# Side-chain swaps in a nanobody against a DUF86 protein

The starting design was a 115-residue nanobody set against a mostly helical face of its target, a DUF86 domain-containing protein from Actinomycetota.

Target sequence: MRADTQLLDDVLAASAAIESHLTRGTLADGLVFDAVRVRLSEIGEAVKDIDPTLLANEPDIPWIDVARMRDHLAHRYFDTDHAIVSATVEYDLPPLIAAVQRLKTSGQN

Starting nanobody: QLQLVESGGGLVQAGGSMRLSCAASRNVDVYYVGWHRQAPGKQRELVAKIFLDDIDYADSVKGRFTISRDNTKNTVYLQMNSLKVEDTAVYYCAAGLGFSPRQYWGQGTQVTVSS

Modelled complex:
């Protein structure tokens, strides 16, 4: 099992990778879209392994939906995948990043 | 751009049942659609939500409430059974893409449970 600190770092690293991908292109570009989708799935997988009692310190984040990201993105609705990914990056990712940073900071001495 | 209209609220005795409807102005099968409620003096809380095949409930309503969707009618339902006085609130339908606060809200429908 991985320590919660490492899992939080994995979320931040995947988030930084998304930001980097989006400096190179837009979600209309299939390579950028696929790269962002992979990173979102990685975020979901990392969150699955974090201690729920730690996540409860940030109750405004819908952690169960974050943890399901890979499953949500596996559906094959053509326009749906782009809309979900775009909305997640625009609306959901910024508060998630901030919450993870707070969780990391409160865990340091 | 997306309009949501709640209906089906009213007065019911404790232990009774009621079904709320949320009629959408267009297809919402790819949206998160949720029912929220707000009792007087309390914060609005999520009651139930549906996204694709995933359904989640607040702990306070698990086993008593059921959310469902009829995509042919662009309508999401909340079946409320074994109602308690504590379920008294204005119930709001909300929808959005993604997982953050919902972008579209209905005007609400009052549910009053009398003892």
């Amino acid at each position: 099992m991985r320590a919660d600190t490492q899992l939080l770092d994995d979320v931040l690293a995947a988030s930084a990778a998304i930001e980097s991908h989006l400096t190179r292109g837009t979600l209309a570009d299939g390579l950028v879209f696929d790269a962002v989708r992979v990173r979102l799935s990685e975020i979901g997988e990392a969150v699955k392994d974090i201690d729920p009692t730690l996540l409860a310190n940030e109750p405004d984040i819908p952690w169960i939906d974050v943890a399901r990201m890979r499953d949500h993105l596996a559906h094959r609705y053509f326009d749906t995948d782009h809309a979900i990914v775009s909305a997640t990056v625009e609306y959901d990712l910024p508060p998630l990043i901030a919450a993870v940073q707070r969780l990391k900071t409160s865990g340091q001495n | 751009q997306l309009q949501l209209v709640e209906s089906g609220g009213g007065l019911v005795q404790a232990g009774g049942s009621m079904r709320l409807s949320c009629a959408a102005s267009r297809n919402v099968d790819v949206y998160y659609v949720g029912w929220h409620r707000q009792a007087p003096g309390k914060q609005r809380e999520l009651v139930a939500k549906i996204f694709l095949d995933d359904i989640d409930y607040a702990d306070s309503v698990k086993g008593r409430f059921t959310i469902s969707r009829d995509n042919t009618k662009n309508t999401v339902y909340l079946q409320m059974n074994s109602l308690k006085v504590e379920d008294t609130a204005v119930y709001y339908c909300a929808a959005g893409l993604g997982f953050s606060p919902r972008q579209y809200w209905g005007q609400g429908t009052q549910v009053t449970v009398s003892s």

Every structure and outcome here reflects a computer model's reading of the interface, and none was measured. Numbering runs sequentially along each chain, without an antibody scheme.

In the binder's CDR1, V30 rested on target T80, and Y32 met target H72. In CDR2, F51, L52 and D54 gathered around target H72, H75 and I84, while K49 and D56 formed salt bridges with target D65 and R68, respectively. From CDR3, F99 lay against target P62, D65, M69, T88 and D92. This design was the first reference, the running best from which variants were made and against which they were judged.

## Variant 1: D54K, F99L, S100R

D54 had hydrogen-bonded to target H72, and the backbones of F99 and S100 to target D92. The variant underperformed in silico. It had no reliable pose, so contacts could not show which swap was responsible.

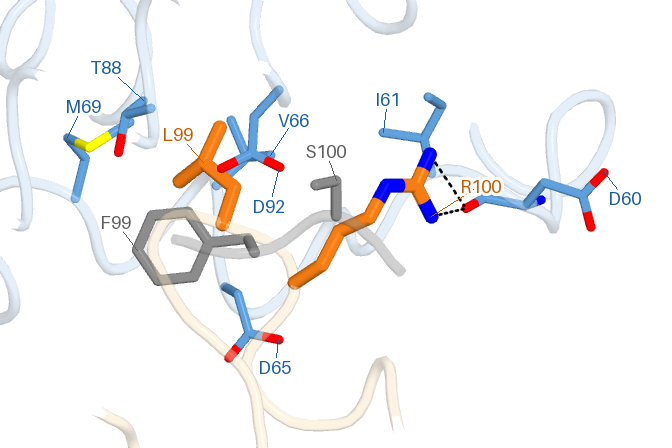
F99L and S100R near target D65, M69 and D92, with old side chains gray, new ones orange and target residues blue. In every panel, a dashed line is a polar contact in that particular model; only those that persist from model to model count as bonds in the text.

## Variant 2: K49R, F51Y, G98E, F99L

K49 had paired with target D65, F51 had covered target H72 and I84, and G98, beside F99, had grazed target A87, T88 and D92. The calculation disfavored the set and left its placement uncertain. A glutamate so near target D92 may have been repelled.

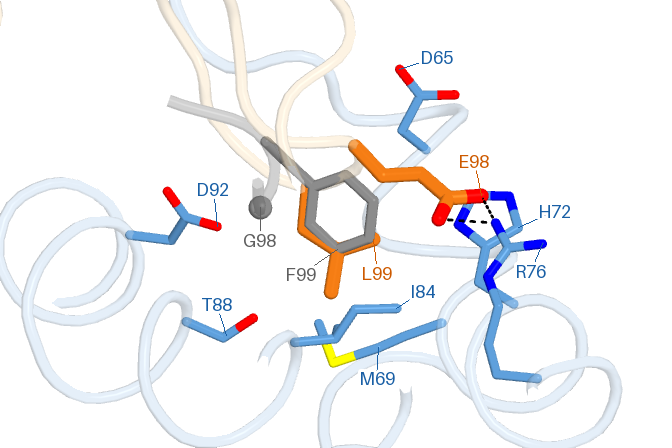
F99L and G98E with target M69, H72, T88 and D92.

## Variant 3: Y32F, L52Y, F99I

These swaps removed the hydroxyl of Y32, a hydrogen-bond partner of target H72, enlarged L52 beside target H75, and replaced the F99 ring against target M69. A predicted loss followed, with no dependable contacts to explain it.

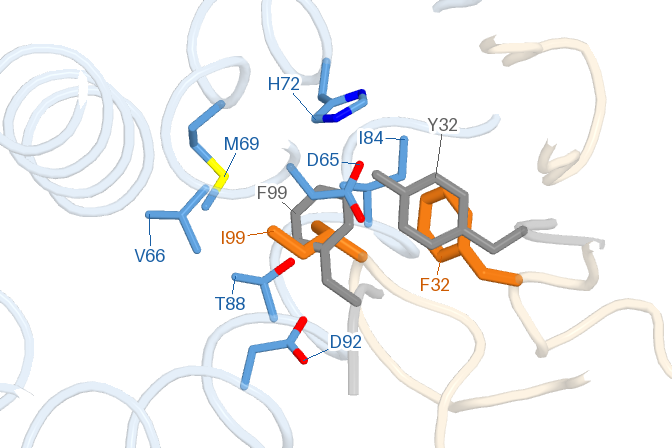
F99I and Y32F with target D65, M69, H72 and D92.

## Variant 4: F51L, S100K, Q103V

F51 had leaned on target H72 and I84, S100 had bonded to target D92, and Q103 had brushed target Y91. Together the swaps were predicted to diminish binding. No clear pose emerged, though leucine may have covered the histidine less well than a flat ring.

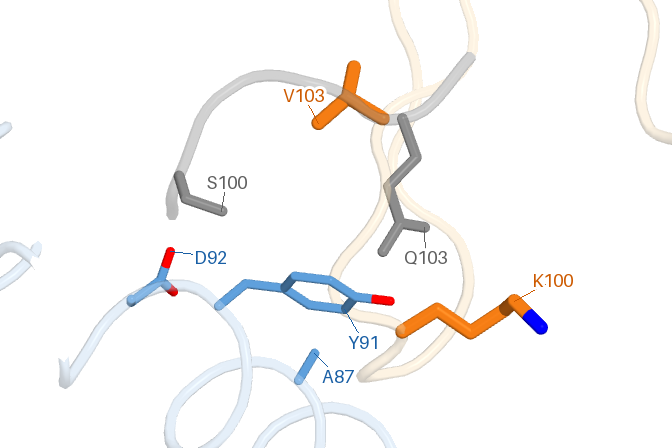
S100K and Q103V overlaid on the reference pose, near target A87, Y91 and D92.

## Variant 5: Y32R, K49Y, F99N

Y32 had engaged target H72, K49 target D65, and F99 the patch around target M69. This combination was disfavored by the calculation and could not be placed reliably. Removing a salt bridge and offering a polar amide to a partly nonpolar patch were both plausible costs.

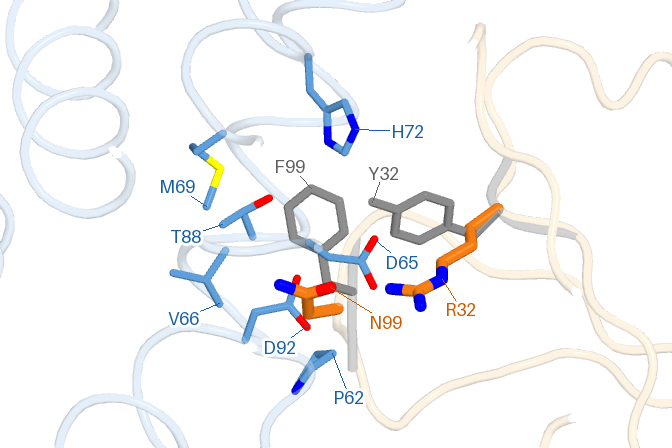
F99N and Y32R overlaid on the reference pose, near target M69, H72 and D92.

## Variant 6: Y32N, K49H, S100H

The three outgoing residues had made polar links to target H72, D65 and D92, respectively. In silico, the variant underperformed the starting design, which remained the reference. Its pose was unresolved, but a mostly neutral histidine would probably pair poorly with target D65.

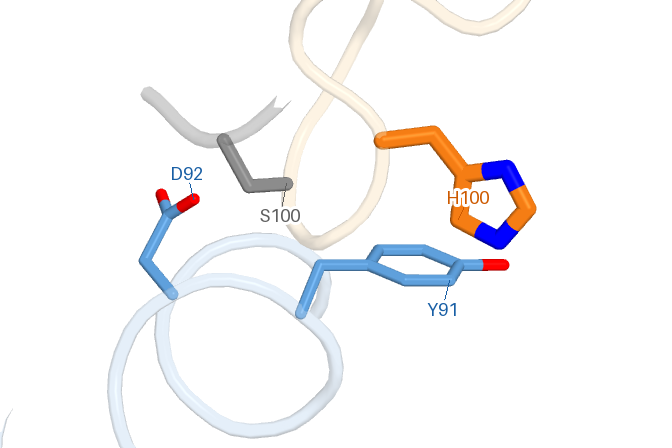
S100H overlaid on the reference pose, beside target Y91 and D92.

## Variant 7: Y32M, F99L, P101L

Y32 had bonded to target H72 and F99 had spanned the patch around target M69, while P101 had no lasting contact. The calculation strongly favored this variant, and it became the reference.

M32 now lay against target D65. L99 kept the backbone hydrogen bond to target D92 and packed against target D65, V66, M69 and T88, trading P62 for V66. L101 found no steady partner, and S100 lost its backbone bond to target D92. Leucine may have fitted the patch better than phenylalanine, but F99L had also appeared in variants 1 and 2, so the credit belonged to the combination.

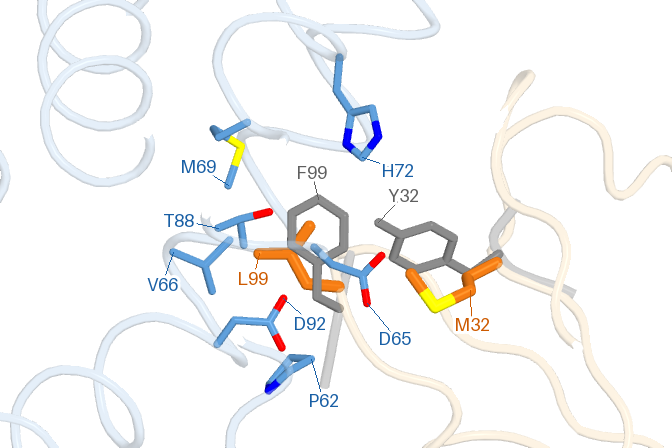
F99L and Y32M with target D65, V66, M69, H72 and D92.

## Variant 8: V30A, M32Y, L99F, S100R

V30 had touched target T80 and A83, M32 target D65, and L99 target V66 and M69, while S100 had skimmed target D92. The result was a large predicted loss.

Y32 regained its bond to target H72, R100 formed a salt bridge with target D65, and F99 reached target L96. Binder L101 also picked up target P62 and D92. However, A30 lost target A83, L52 left target H72 and I84, and D54 lost its bond to target H72. The added contacts apparently could not make up for a loosened CDR2.

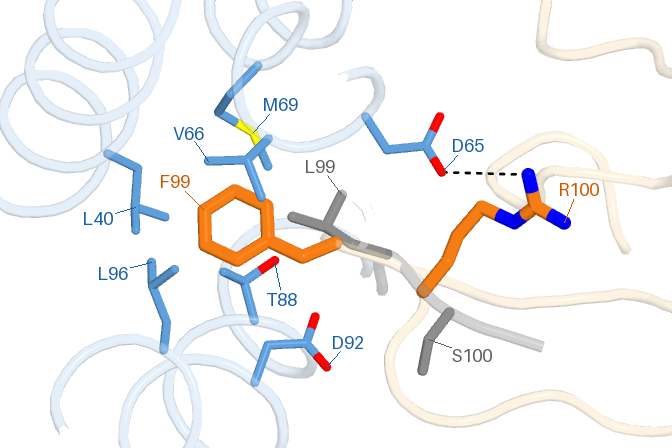
L99F and S100R with target D65, V66, D92 and L96.

## Variant 9: K49N, L52S, R102V, Q103V

K49 had paired with target D65, and L52 had nestled against target H72 and I84. R102 had no steady contact, and Q103 only grazed target Y91. The variant underperformed by a wide margin in silico and lacked a trustworthy pose. Stripping both a charge and a hydrophobic side chain from CDR2 was a likely cause.

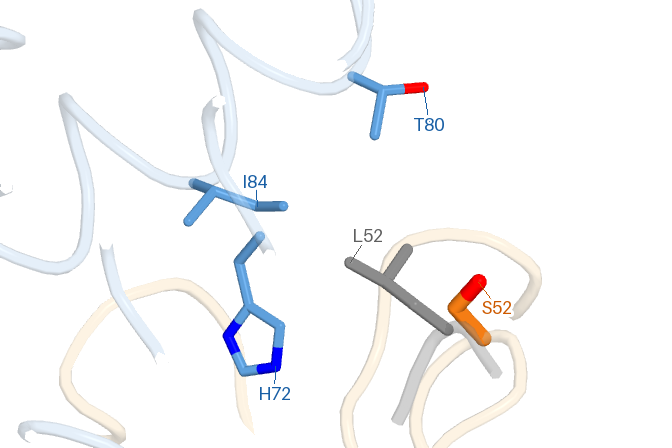
L52S overlaid on the reference pose, near target H72, T80 and I84.

## Variant 10: M32K, I55T, R102G

Of the three, only M32 had a steady partner, target D65. The swaps were predicted to diminish binding. K32 nevertheless added a salt bridge to target D65, and S100 gained a hydrogen bond to target D92, while T55 and G102 stayed unengaged. These contacts did not explain the result, a reminder that extra polar bonds need not improve a prediction.

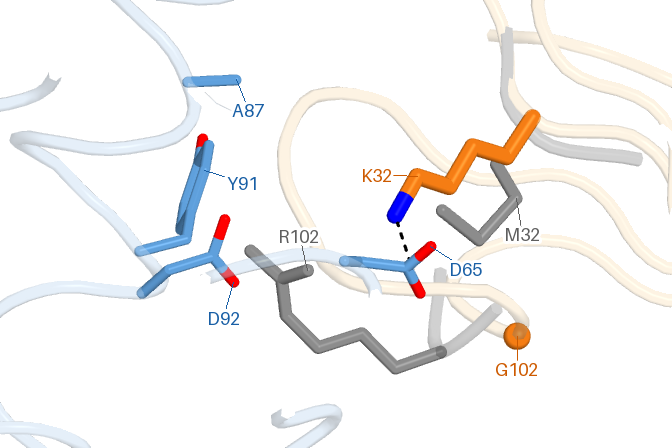
M32K and R102G with target D65, A87, Y91 and D92.

## Variant 11: V30T, L99V, Q103V

V30 had sat on target T80 and A83, L99 on target V66 and M69, and Q103 at the edge of target Y91. The calculation strongly disfavored the variant, giving no settled pose. Valine, shorter than leucine and branched nearer the backbone, may have underfilled the site at 99.

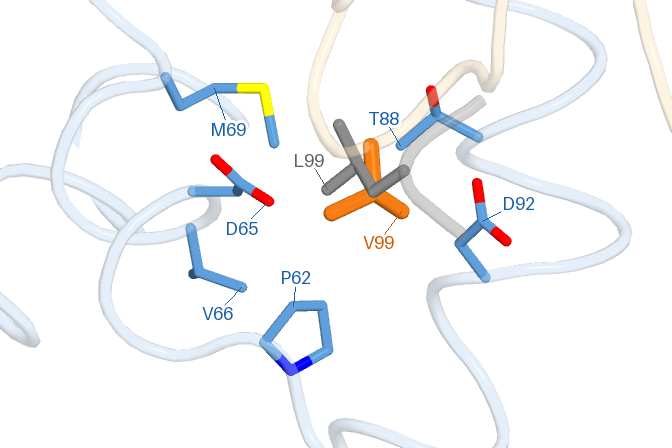
L99V with target D65, V66, M69 and D92.

## Variant 12: V30L, K49N, R102F

V30 had contacted target T80 and A83, K49 had paired with target D65, and R102 had been unengaged. Predicted binding diminished sharply, and the pose was uncertain. As in variant 9, losing the K49 charge was a plausible cause, though it was never tested alone.

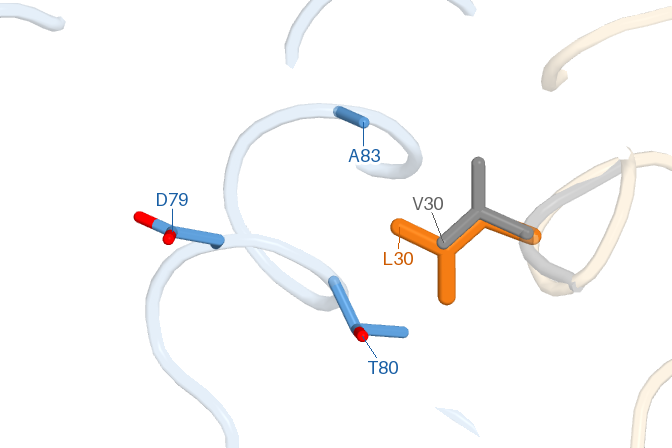
V30L overlaid on the reference pose, near target D79, T80 and A83.

## Variant 13: L97E, S100R, R102G

L97 had rested on target A87, S100 had lightly touched target D92, and R102 had no regular partner. This variant outperformed variant 7 in silico and replaced it as the reference.

R100 lay against target Y91, E97 only brushed target A87, and G102 remained unengaged. Arginine's flat, charged end suits an aromatic ring, which may have helped. Any benefit seemed to depend on context, since S100R had also been part of variants 1 and 8.

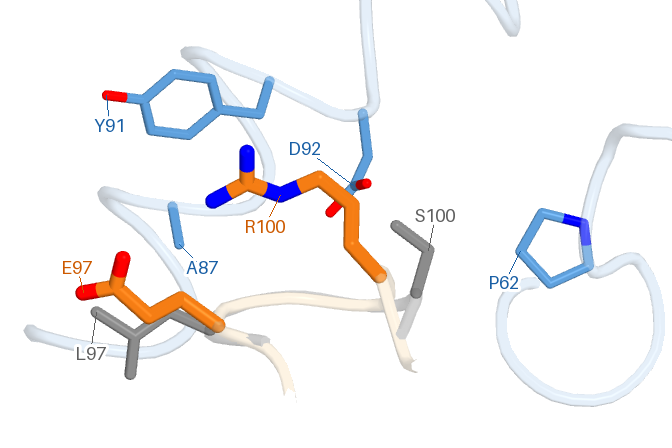
S100R and L97E with target A87, Y91 and D92.

## Variant 14: K49W, E97Y, R100M

Three charges were removed: K49 from its bridge with target D65, E97 from beside target A87, and R100 from target Y91. A large predicted loss resulted. Without a credible pose the cause stayed open, although every variant replacing K49 had fared worse than its reference.

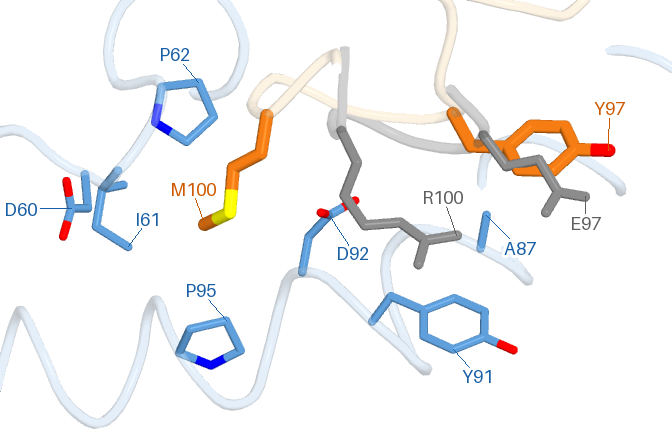
R100M and E97Y overlaid on the reference pose, near target A87, Y91 and D92.

## Variant 15: D56F, L99I, R100G

D56 had bridged to target R68 while lying near the like-charged target D65. L99 had packed against target V66 and M69, and R100 against target Y91. The set was heavily disfavored by the calculation, with no firm placement. Any relief from repulsion may have been outweighed by losing the bridge and disturbing CDR3 packing.

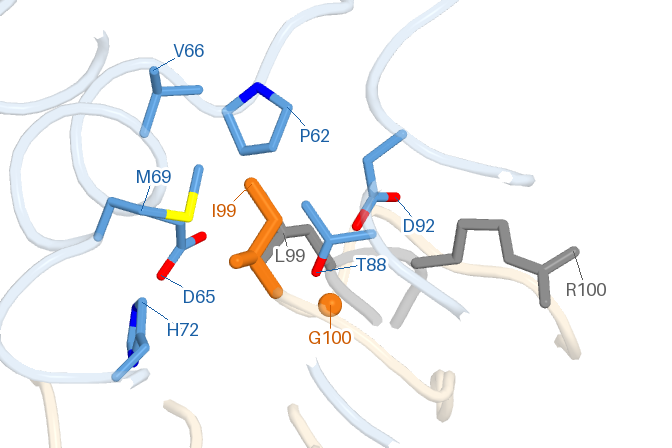
L99I and R100G with target P62, V66, M69 and D92.

## Variant 16: V28I, D29E, D54K, Q103D

D54 had touched target R68 and hydrogen-bonded to target H72, whereas the other three had no steady contacts. The swaps were predicted to boost binding, and all four passed into the new reference.

K54 lay along target R68 and H72 and formed a salt bridge with target D71. E29 grazed target T80, the unchanged E97 settled onto target Y91, and I28 and D103 stayed unengaged. Lysine's reach to target D71 offered the simplest explanation, but D54K was not isolated and had not rescued variant 1.

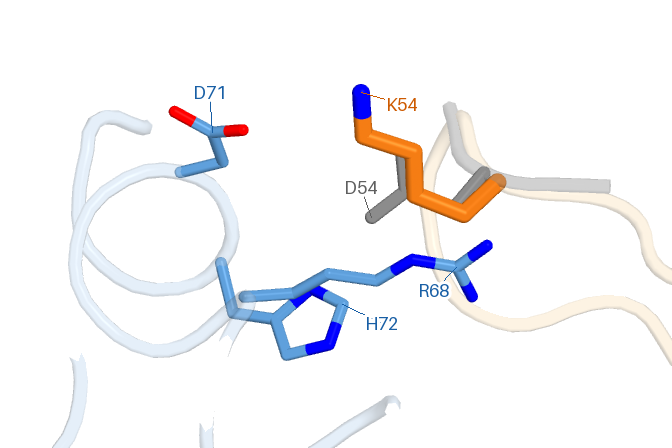
D54K with target R68, D71 and H72.

## Variant 17: L52V, K54W, D56W, L99Y

L52 had contacted target H72, H75 and I84, K54 and D56 had bridged to target D71 and R68, and L99 had covered target V66 and M69. The variant greatly underperformed in silico, and its position could not be established. Bulky aromatics probably suited the charged surface poorly, and neither salt bridge could survive a swap to tryptophan.

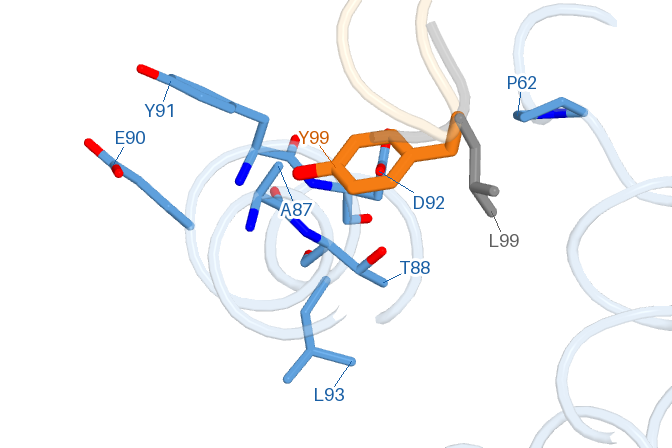
L99Y overlaid on the reference pose, near target P62, T88, Y91 and D92.

## The resulting design

Variant 16 was the overall best and far outperformed the start in silico. It carried V28I, D29E, Y32M, D54K, L97E, F99L, S100R, P101L, R102G and Q103D, and its interface was predicted with confidence.

Final sequence: QLQLVESGGGLVQAGGSMRLSCAASRNIEVYMVGWHRQAPGKQRELVAKIFLDKIDYADSVKGRFTISRDNTKNTVYLQMNSLKVEDTAVYYCAAGEGLRLGDYWGQGTQVTVSS

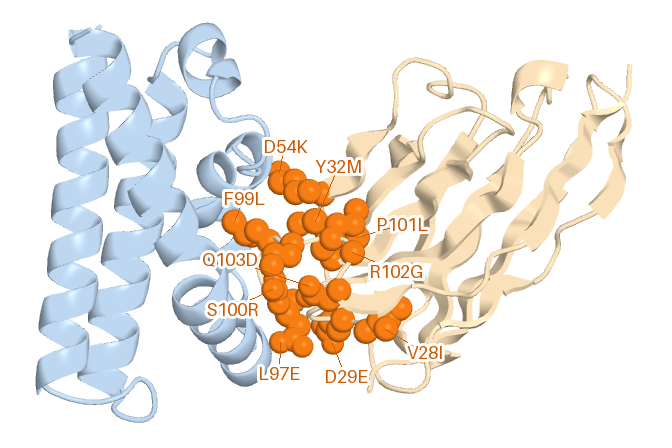
The final complex, with the target pale blue, the binder pale orange and side chains that differ from the start as orange spheres.

## What this target wants from a binder

The predictions favored a CDR2 that matched the alternating charges of the target: K49 for target D65, D56 for target R68 and K54 for target D71. Beside these, they favored sizeable hydrophobic side chains, F51 and L52, over target H72 and I84. In CDR1, the preferred design kept a compact V30 on target T80 and A83 and a flexible, neutral M32 against target D65.

In CDR3, the favored arrangement put leucine at 99 against target V66 and M69, with its backbone bonded to target D92, and the long side chains of E97 and R100 against target Y91.

The calculation disfavored every combination that replaced K49, F51, L52, D56 or V30, or that introduced a β-branched, polar or aromatic residue at 99. Because swaps always came in groups, these patterns do not establish the effect of any one residue. Overall, the predictions favored designs that adjusted the loops while preserving the packing and salt bridges of CDR2.